# Editing a nanobody against a DUF4844 protein

The target is a DUF4844 domain-containing protein from Mucilaginibacter sp., and the binder is a 118-residue nanobody. Every structure and outcome here is inferred from a computer model of the complex, with nothing measured.

Target sequence: MKSLFTLMFIAVMTTVCAQEQSTMKVNPDARQKLSQFIQQSKFDGEPNTSFNGLSNPKLKPQLNALLNLAAKDFLATVSMHPTEKKFQDNIKKGLDRFNTYADELDTEDKERICHYFEELMDCVGLQSSNGLLNKWI

Starting nanobody: QVQLVESGGGLVQAGGSLRLSCAASRSVSNILAMGWYRQAPGKQRELVADIFIGGDTVYADSVKGRFTIARDNAKNTAYLQMNSLKPEDTAVYYCNAFVLGEDDVGLWGQGTQVTVSS

Co-folded model of the target and the binder:
Amino acid sequence: MKSLFTLMFIAVMTTVCAQEQSTMKVNPDARQKLSQFIQQSKFDGEPNTSFNGLSNPKLKPQLNALLNLAAKDFLATVSMHPTEKKFQDNIKKGLDRFNTYADELDTEDKERICHYFEELMDCVGLQSSNGLLNKWI
Amino acid sequence: QVQLVESGGGLVQAGGSLRLSCAASRSVSNILAMGWYRQAPGKQRELVADIFIGGDTVYADSVKGRFTIARDNAKNTAYLQMNSLKPEDTAVYYCNAFVLGEDDVGLWGQGTQVTVSS
């Protein structure tokens, strides 16, 4: 208790508390970038990439709204003690909303959706989705 | 201080209709989204409907086809038309608005009770 076990116990408790209290540094312009993301038309054909628009164009309003809802979740996280885990939880929740449309999304659609989530990550400065994008595609 | 003022809740029979309104207490520019969340006793608050600045809407699966959200930008007001109400729709309904330039997570109304009896 007095030597090695005491130091190990203190180190473990300190590490757990620091991680739970850790605030992620968010980009100074994150709120502006997320607002711009919400206002942009999405799922249009893109001349500079391989994306030619959704395989089912009738879904564009619904899928656009799902991305905007994900951006709104990111905005809330930016404003309230942001952590990497909270943003990753936002990504998980946001991707889960697309599962209702899984039978109507081809590979190009899913890849573009993942790239939109990478754009959201870039807005706030999140470096890793913790593998959530690769698992979902 | 901007406040959201909700109205239109109450008691209604199953199959009936209600219309909720949510207005900002004064003019507010750059409202990115307005919508409703609801919380039934013992449950977590859940999204009901949102309408975004570009006009796109999201609905919870449980309300699609029965509820319609609309926004009057001139009045800074959102409306939720609730048709074919079910006892499962019984909850406190909270208006939410997300405004660019606010320091907090957005604006919330005080909540309005909707009770649907069988």

Residues are numbered sequentially along each chain, without an antibody numbering scheme.

The nanobody starts out against a helical surface. In its CDR2 loop, Asp50 forms a salt bridge with target Lys72, Asp56 hydrogen-bonds to target Asn64, and Phe52 and Val58 join framework Leu47 around target Leu69. In CDR3, Asn96 hydrogen-bonds to the same lysine, Phe98 rests on target Leu75 and Ala76, and Val105 meets target Ser79 and Met80. Leu32 of CDR1 and Leu100 of CDR3 both touch target Ser35.

Each mutant is made from the incumbent, the best design so far, and compared with it. All edits are to the nanobody.

## 1. Asp50→His/Phe52→Leu

Asp50→His/Phe52→Leu is predicted to weaken binding greatly, and the model finds no reliable pose. Losing the charge that pairs with target Lys72 could be responsible, as could losing the ring over target Asn68 and Leu69.

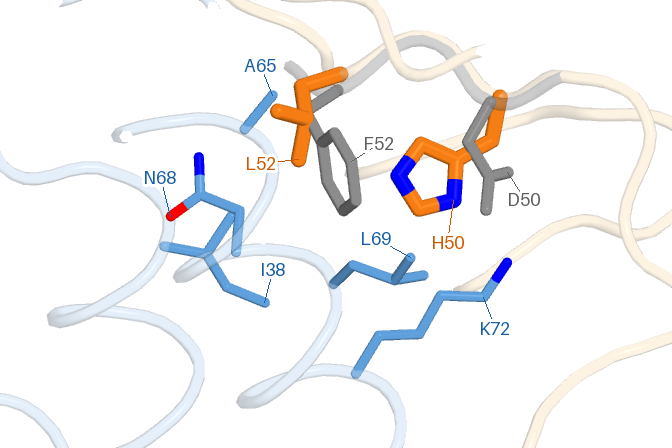
Asp50→His/Phe52→Leu overlaid on the earlier pose, with old side chains gray, new ones orange, and target residues, including Asn68, Leu69 and Lys72, blue. Throughout, dashed lines are the polar contacts of just the one model drawn; the description keeps to bonds found in a majority of the models.

## 2. Val58→Ile/Val105→Leu

Together, Val58→Ile/Val105→Leu are expected to reduce affinity sharply. Each adds just one carbon, the first beside target Ala65 and Leu69, the second beside target Ser79 and Met80. Shape may matter, but the mutant's placement is too uncertain to show how.

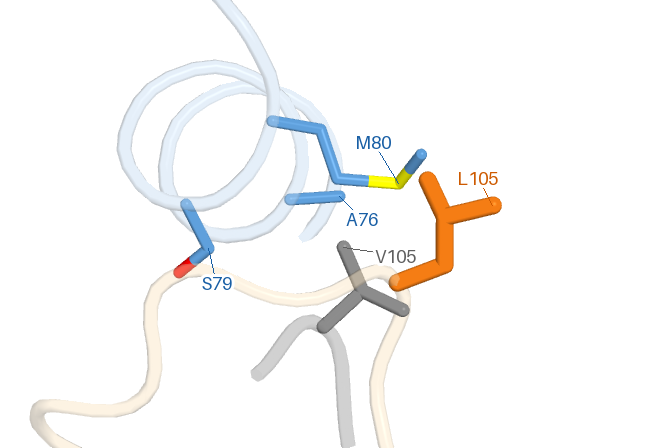
Val105→Leu overlaid on the earlier pose, near target Ala76, Ser79 and Met80.

## 3. Gly101→Ala

Gly101→Ala leaves predicted binding about the same. Neither residue holds a steady target contact, which may be why the added methyl matters little, although binder Phe52 loses touch with target Lys72. Glycine stays.

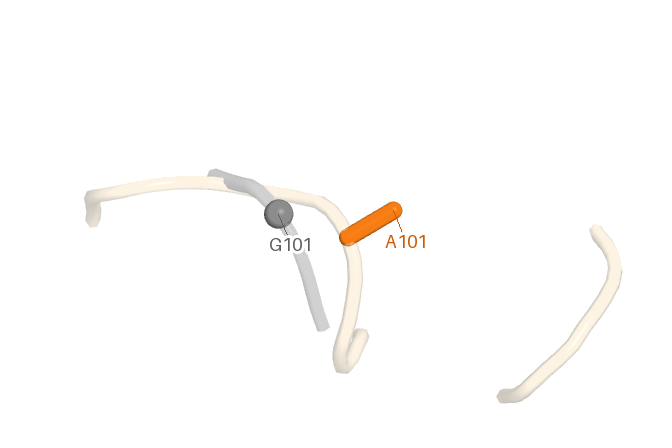
Gly101→Ala, with no target residue close enough to draw.

## 4. Asp104→Glu

Expected affinity hardly moves with Asp104→Glu. The aspartate only grazes target Arg31 and Ser79, and the longer glutamate finds no lasting partner. Binder Leu100 comes off target Ser35 at no apparent cost. The edit is not kept.

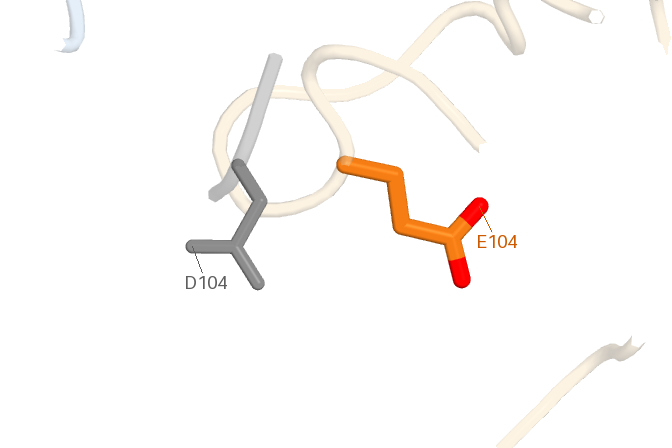
Asp104→Glu, with the old binder overlaid on the new pose and no target residue near enough to draw.

## 5. Phe52→Tyr/Val105→Ile

The pair Phe52→Tyr/Val105→Ile is predicted to weaken binding severely. It adds a hydroxyl to the ring lying on target Asn68, Leu69 and Lys72, and enlarges a CDR3 contact. With no trustworthy pose, neither edit can be singled out.

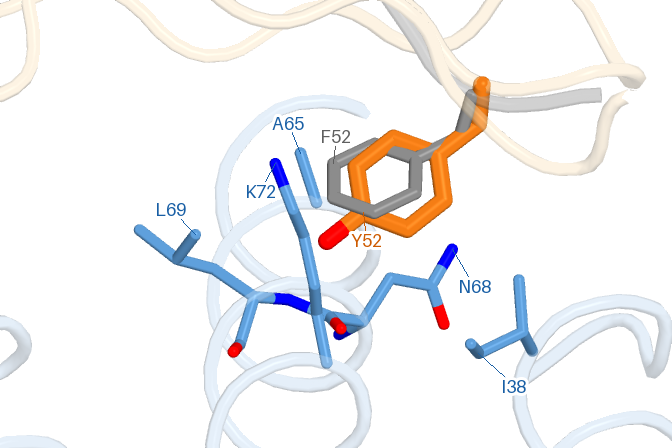
Phe52→Tyr overlaid on the earlier pose, near target Asn68, Leu69 and Lys72.

## 6. Asp50→Gly/Asp56→Asn

A large reduction in affinity is expected from Asp50→Gly/Asp56→Asn. CDR2 gives up two negative charges, those facing target Lys72 and Asn64, and the nanobody no longer docks convincingly. Either loss could be the cause.

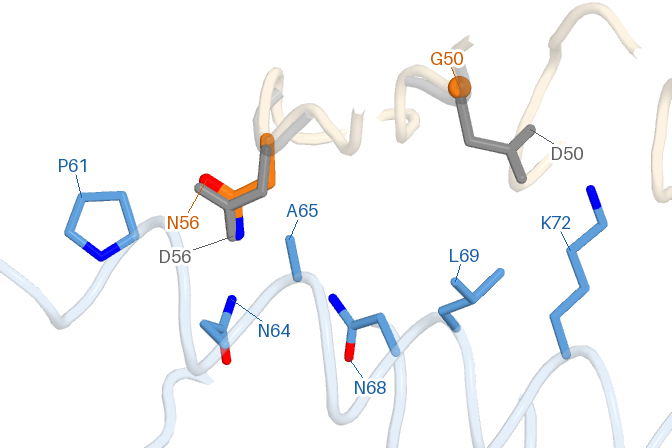
Asp50→Gly/Asp56→Asn overlaid on the earlier pose, near target Asn64, Ala65 and Lys72.

## 7. Val58→Tyr

Val58→Tyr is predicted to strengthen binding, and this mutant becomes the incumbent. Where valine touches target Ala65 and Leu69, tyrosine lies against Leu66 and Leu69. A broad ring plausibly covers the two leucines well enough to outweigh looser packing elsewhere, between binder Phe52 and target Lys72 and between binder Val105 and target Ser79.

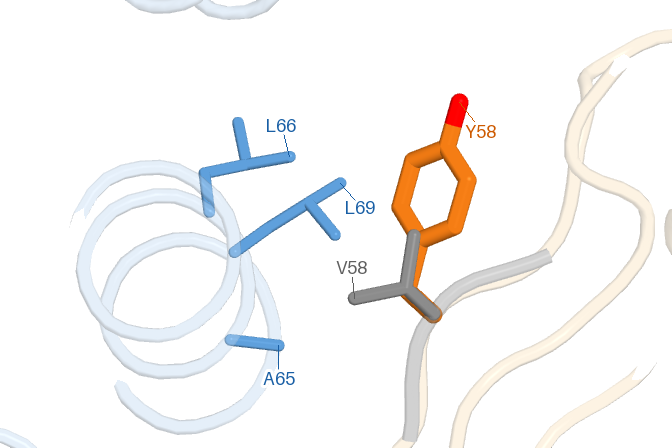
Val58→Tyr beside target Ala65, Leu66 and Leu69.

## 8. Val105→Ser

Val105→Ser is expected to reduce affinity. By now the valine only brushes target Ser79, and serine has no steady contact, so local packing explains little. The effect may be indirect, since a hydrogen bond from the incumbent's framework Tyr37 to target Lys72 disappears.

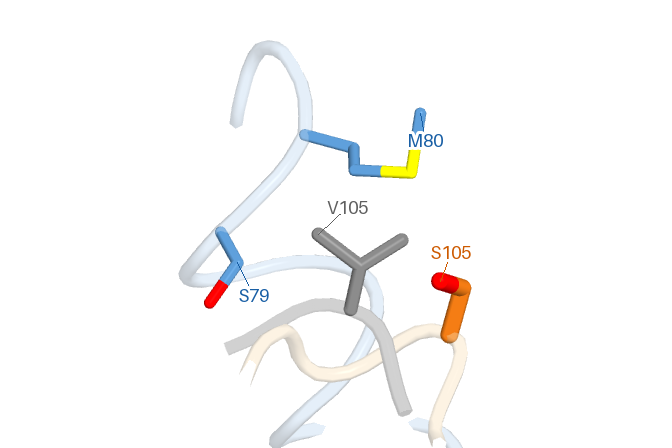
Val105→Ser near target Ser79 and Met80.

## 9. Asp56→Asn

On its own, Asp56→Asn is predicted to weaken binding greatly. The aspartate sits against target Pro61 and Ala65 and hydrogen-bonds to Asn64, whereas the mutant has no dependable pose. Asparagine is almost the same size, which suggests that the carboxylate's charge or its ability to accept hydrogen bonds is what counts.

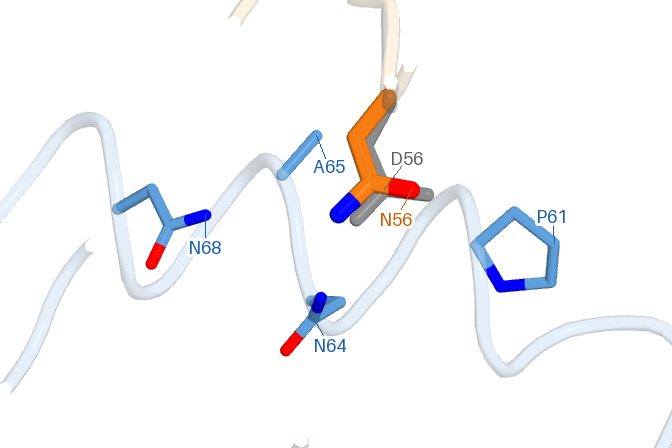
Asp56→Asn overlaid on the earlier pose, near target Pro61, Asn64 and Ala65.

## 10. Asp50→Tyr/Asp104→Gln

With Asp50→Tyr/Asp104→Gln, affinity is expected to fall. Tyrosine still touches target Lys72 but cannot form a salt bridge, probably a greater loss than position 104's faint contact with target Arg31. Binder Leu32 also leaves target Ser35, while binder Asp61 gains a hydrogen bond to target Thr100.

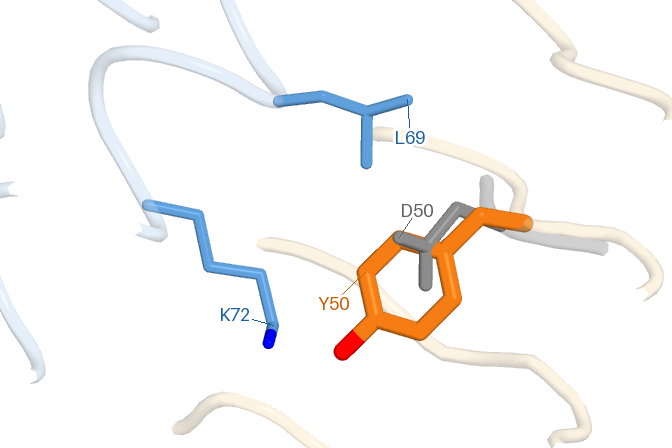
Asp50→Tyr beside target Leu69 and Lys72.

## 11. Leu32→Val/Asp56→Trp

Weaker binding is predicted for Leu32→Val/Asp56→Trp. Leucine packs against target Ser35 and Gln39, but the shorter valine scarcely reaches the surface. Tryptophan touches target Pro61 and Asn64 without the aspartate's hydrogen bond. New packing by binder Phe52 and Ile53 apparently fails to compensate.

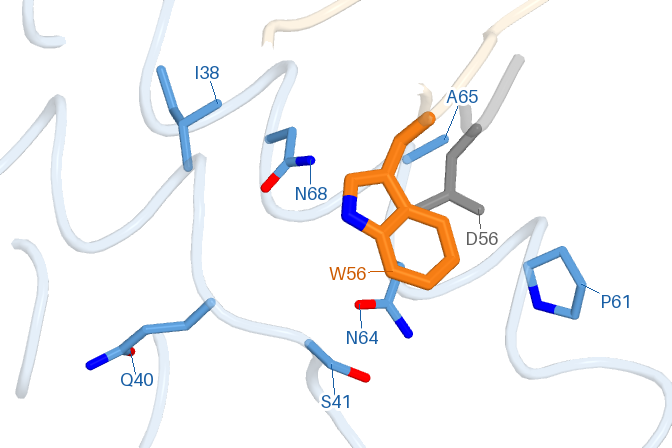
Asp56→Trp among target residues including Pro61, Asn64 and Ala65.

## 12. Tyr58→Met/Asp104→Gln

Tyr58→Met/Asp104→Gln is expected to reduce affinity steeply. Methionine still meets target Leu66 and Leu69, and position 104 merely trades a glancing contact with target Arg31 for one with Ser79. The lost ring may matter, but the contacts do not explain so large a drop.

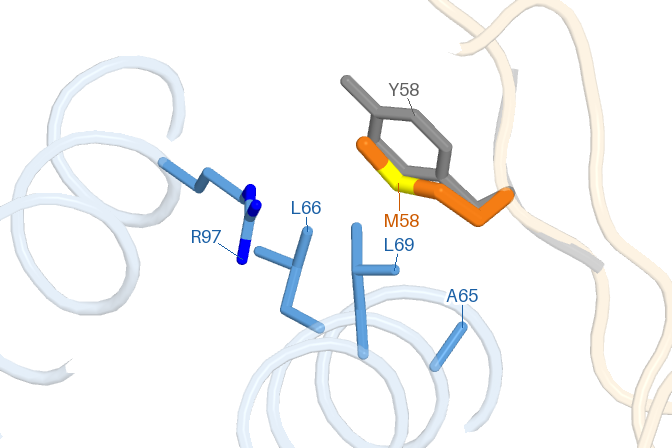
Tyr58→Met near target Ala65, Leu66, Leu69 and Arg97.

## 13. Phe98→Asp

Predicted binding is essentially unchanged by Phe98→Asp, so the incumbent stands. Aspartate gives up the ring's contact with target Leu75 and gains a salt bridge to Lys72, while binder Tyr37 loses its hydrogen bond to that lysine. The gain and losses may cancel.

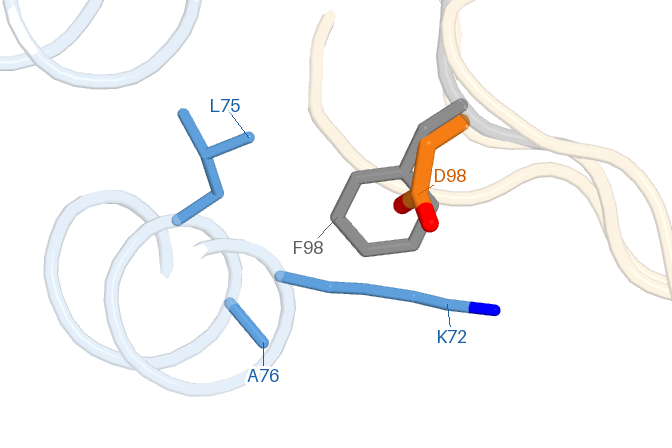
Phe98→Asp beside target Lys72, Leu75 and Ala76.

## 14. Phe52→Tyr

Made alone, Phe52→Tyr is predicted to weaken binding. The ring stays on target Ala65 and Asn68 and reaches Lys72, but its packing against target Leu69 gives way to a hydrogen bond with that residue's backbone. Binder Tyr37 loses its bond to the lysine. Burying a hydroxyl means stripping away water, a cost the new bond may not repay.

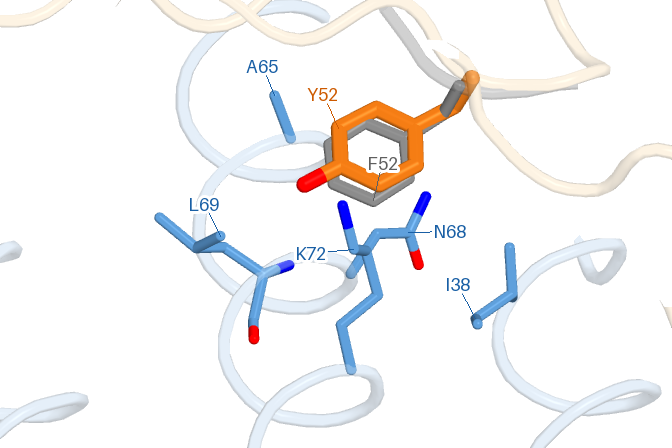
Phe52→Tyr near target Ala65, Asn68, Leu69 and Lys72.

## 15. Ala33→Asp/Phe98→Met

Ala33→Asp/Phe98→Met is expected to enhance affinity, and both edits enter the incumbent. Alanine hardly reaches target Lys72, whereas aspartate packs against it and forms a salt bridge. Methionine preserves the contacts with target Lys72 and Leu75. Elsewhere, binder Asp61 gains a hydrogen bond to target Thr100 and binder Tyr37 loses its own to the lysine. The salt bridge is a plausible contributor, but the edits cannot be separated.

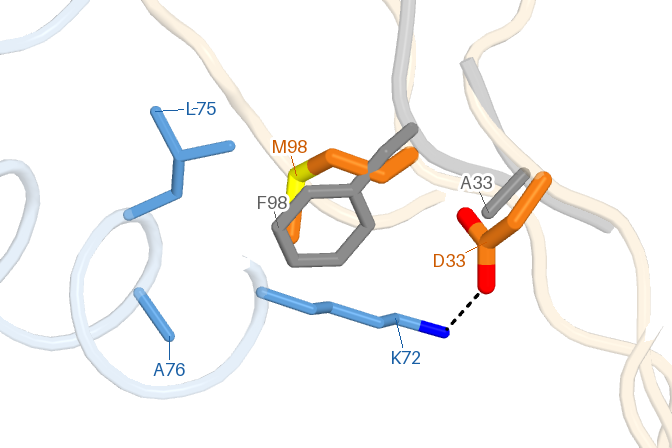
Ala33→Asp/Phe98→Met beside target Lys72, Leu75 and Ala76.

## 16. Asp33→Trp

Stronger binding is predicted for Asp33→Trp, making it the new incumbent. Tryptophan gives up the salt bridge but spans target Ile38, Lys72 and Leu75, so covering this largely nonpolar patch seems worth more than an extra charge pair. Target Lys72 regains its hydrogen bond with binder Tyr37 while losing its bond to binder Asn96 and its packing with Met98. The backbone of binder Asp104 now hydrogen-bonds to target Arg31.

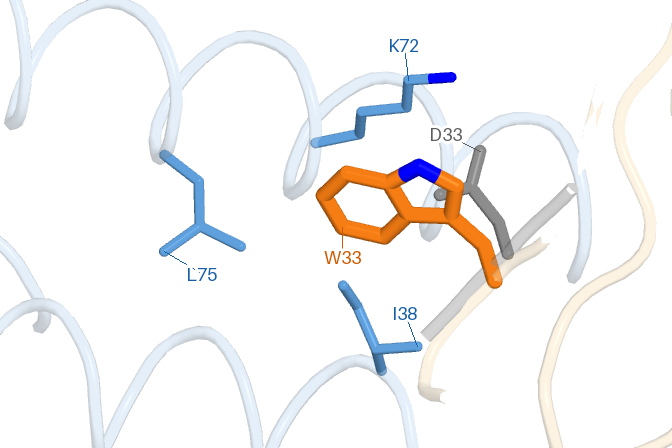
Asp33→Trp beside target Ile38, Lys72 and Leu75.

## 17. Leu32→Tyr

Leu32→Tyr is expected to reduce affinity by a wide margin. Tyrosine keeps leucine's contacts with target Ser35 and Gln39 but misses Ile38, and binder Asp56 stops packing against target Asn64. The bigger ring may fit poorly and nudge the nanobody out of place.

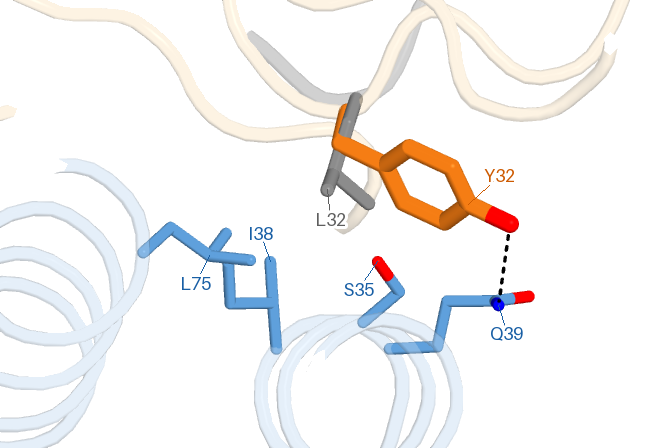
Leu32→Tyr near target Ser35, Ile38, Gln39 and Leu75.

## The final design and what this target wants

The best design is mutant 16, which carries Ala33→Trp/Val58→Tyr/Phe98→Met. Its interface is modelled with confidence, and it is predicted to bind far more strongly than the starting nanobody.

Final sequence: QVQLVESGGGLVQAGGSLRLSCAASRSVSNILWMGWYRQAPGKQRELVADIFIGGDTYYADSVKGRFTIARDNAKNTAYLQMNSLKPEDTAVYYCNAMVLGEDDVGLWGQGTQVTVSS

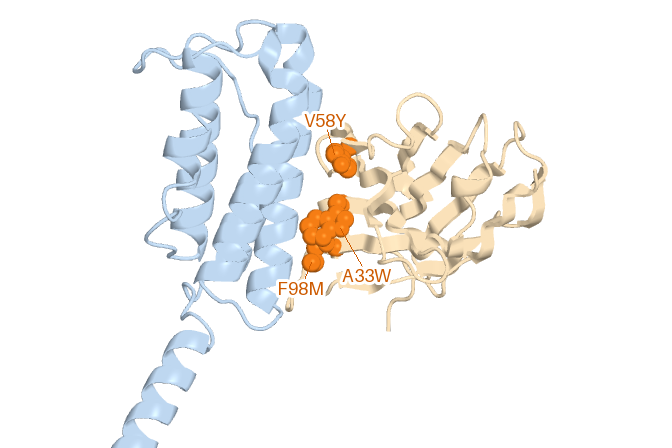
The final complex, with the target pale blue, the binder pale orange, and side chains that differ from the start as orange spheres.

The predictions favor large aromatic side chains on two nonpolar patches: binder Trp33 across target Ile38 and Leu75, and binder Tyr58 on target Leu66 and Leu69. They also favor keeping two binder aspartates, Asp50 for target Lys72 and Asp56 for target Asn64, along with Phe52 and Leu32 for packing. The case for Asp50 is less direct, since it is only changed alongside other edits.

In the binder's CDR3, positions 98, 101 and 104 tolerate some change, though 105 prefers valine to serine. The clearest things to avoid are an amide at 56, a hydroxyl on the ring at 52 and a bulky tyrosine at 32, each of which is enough alone to weaken predicted binding.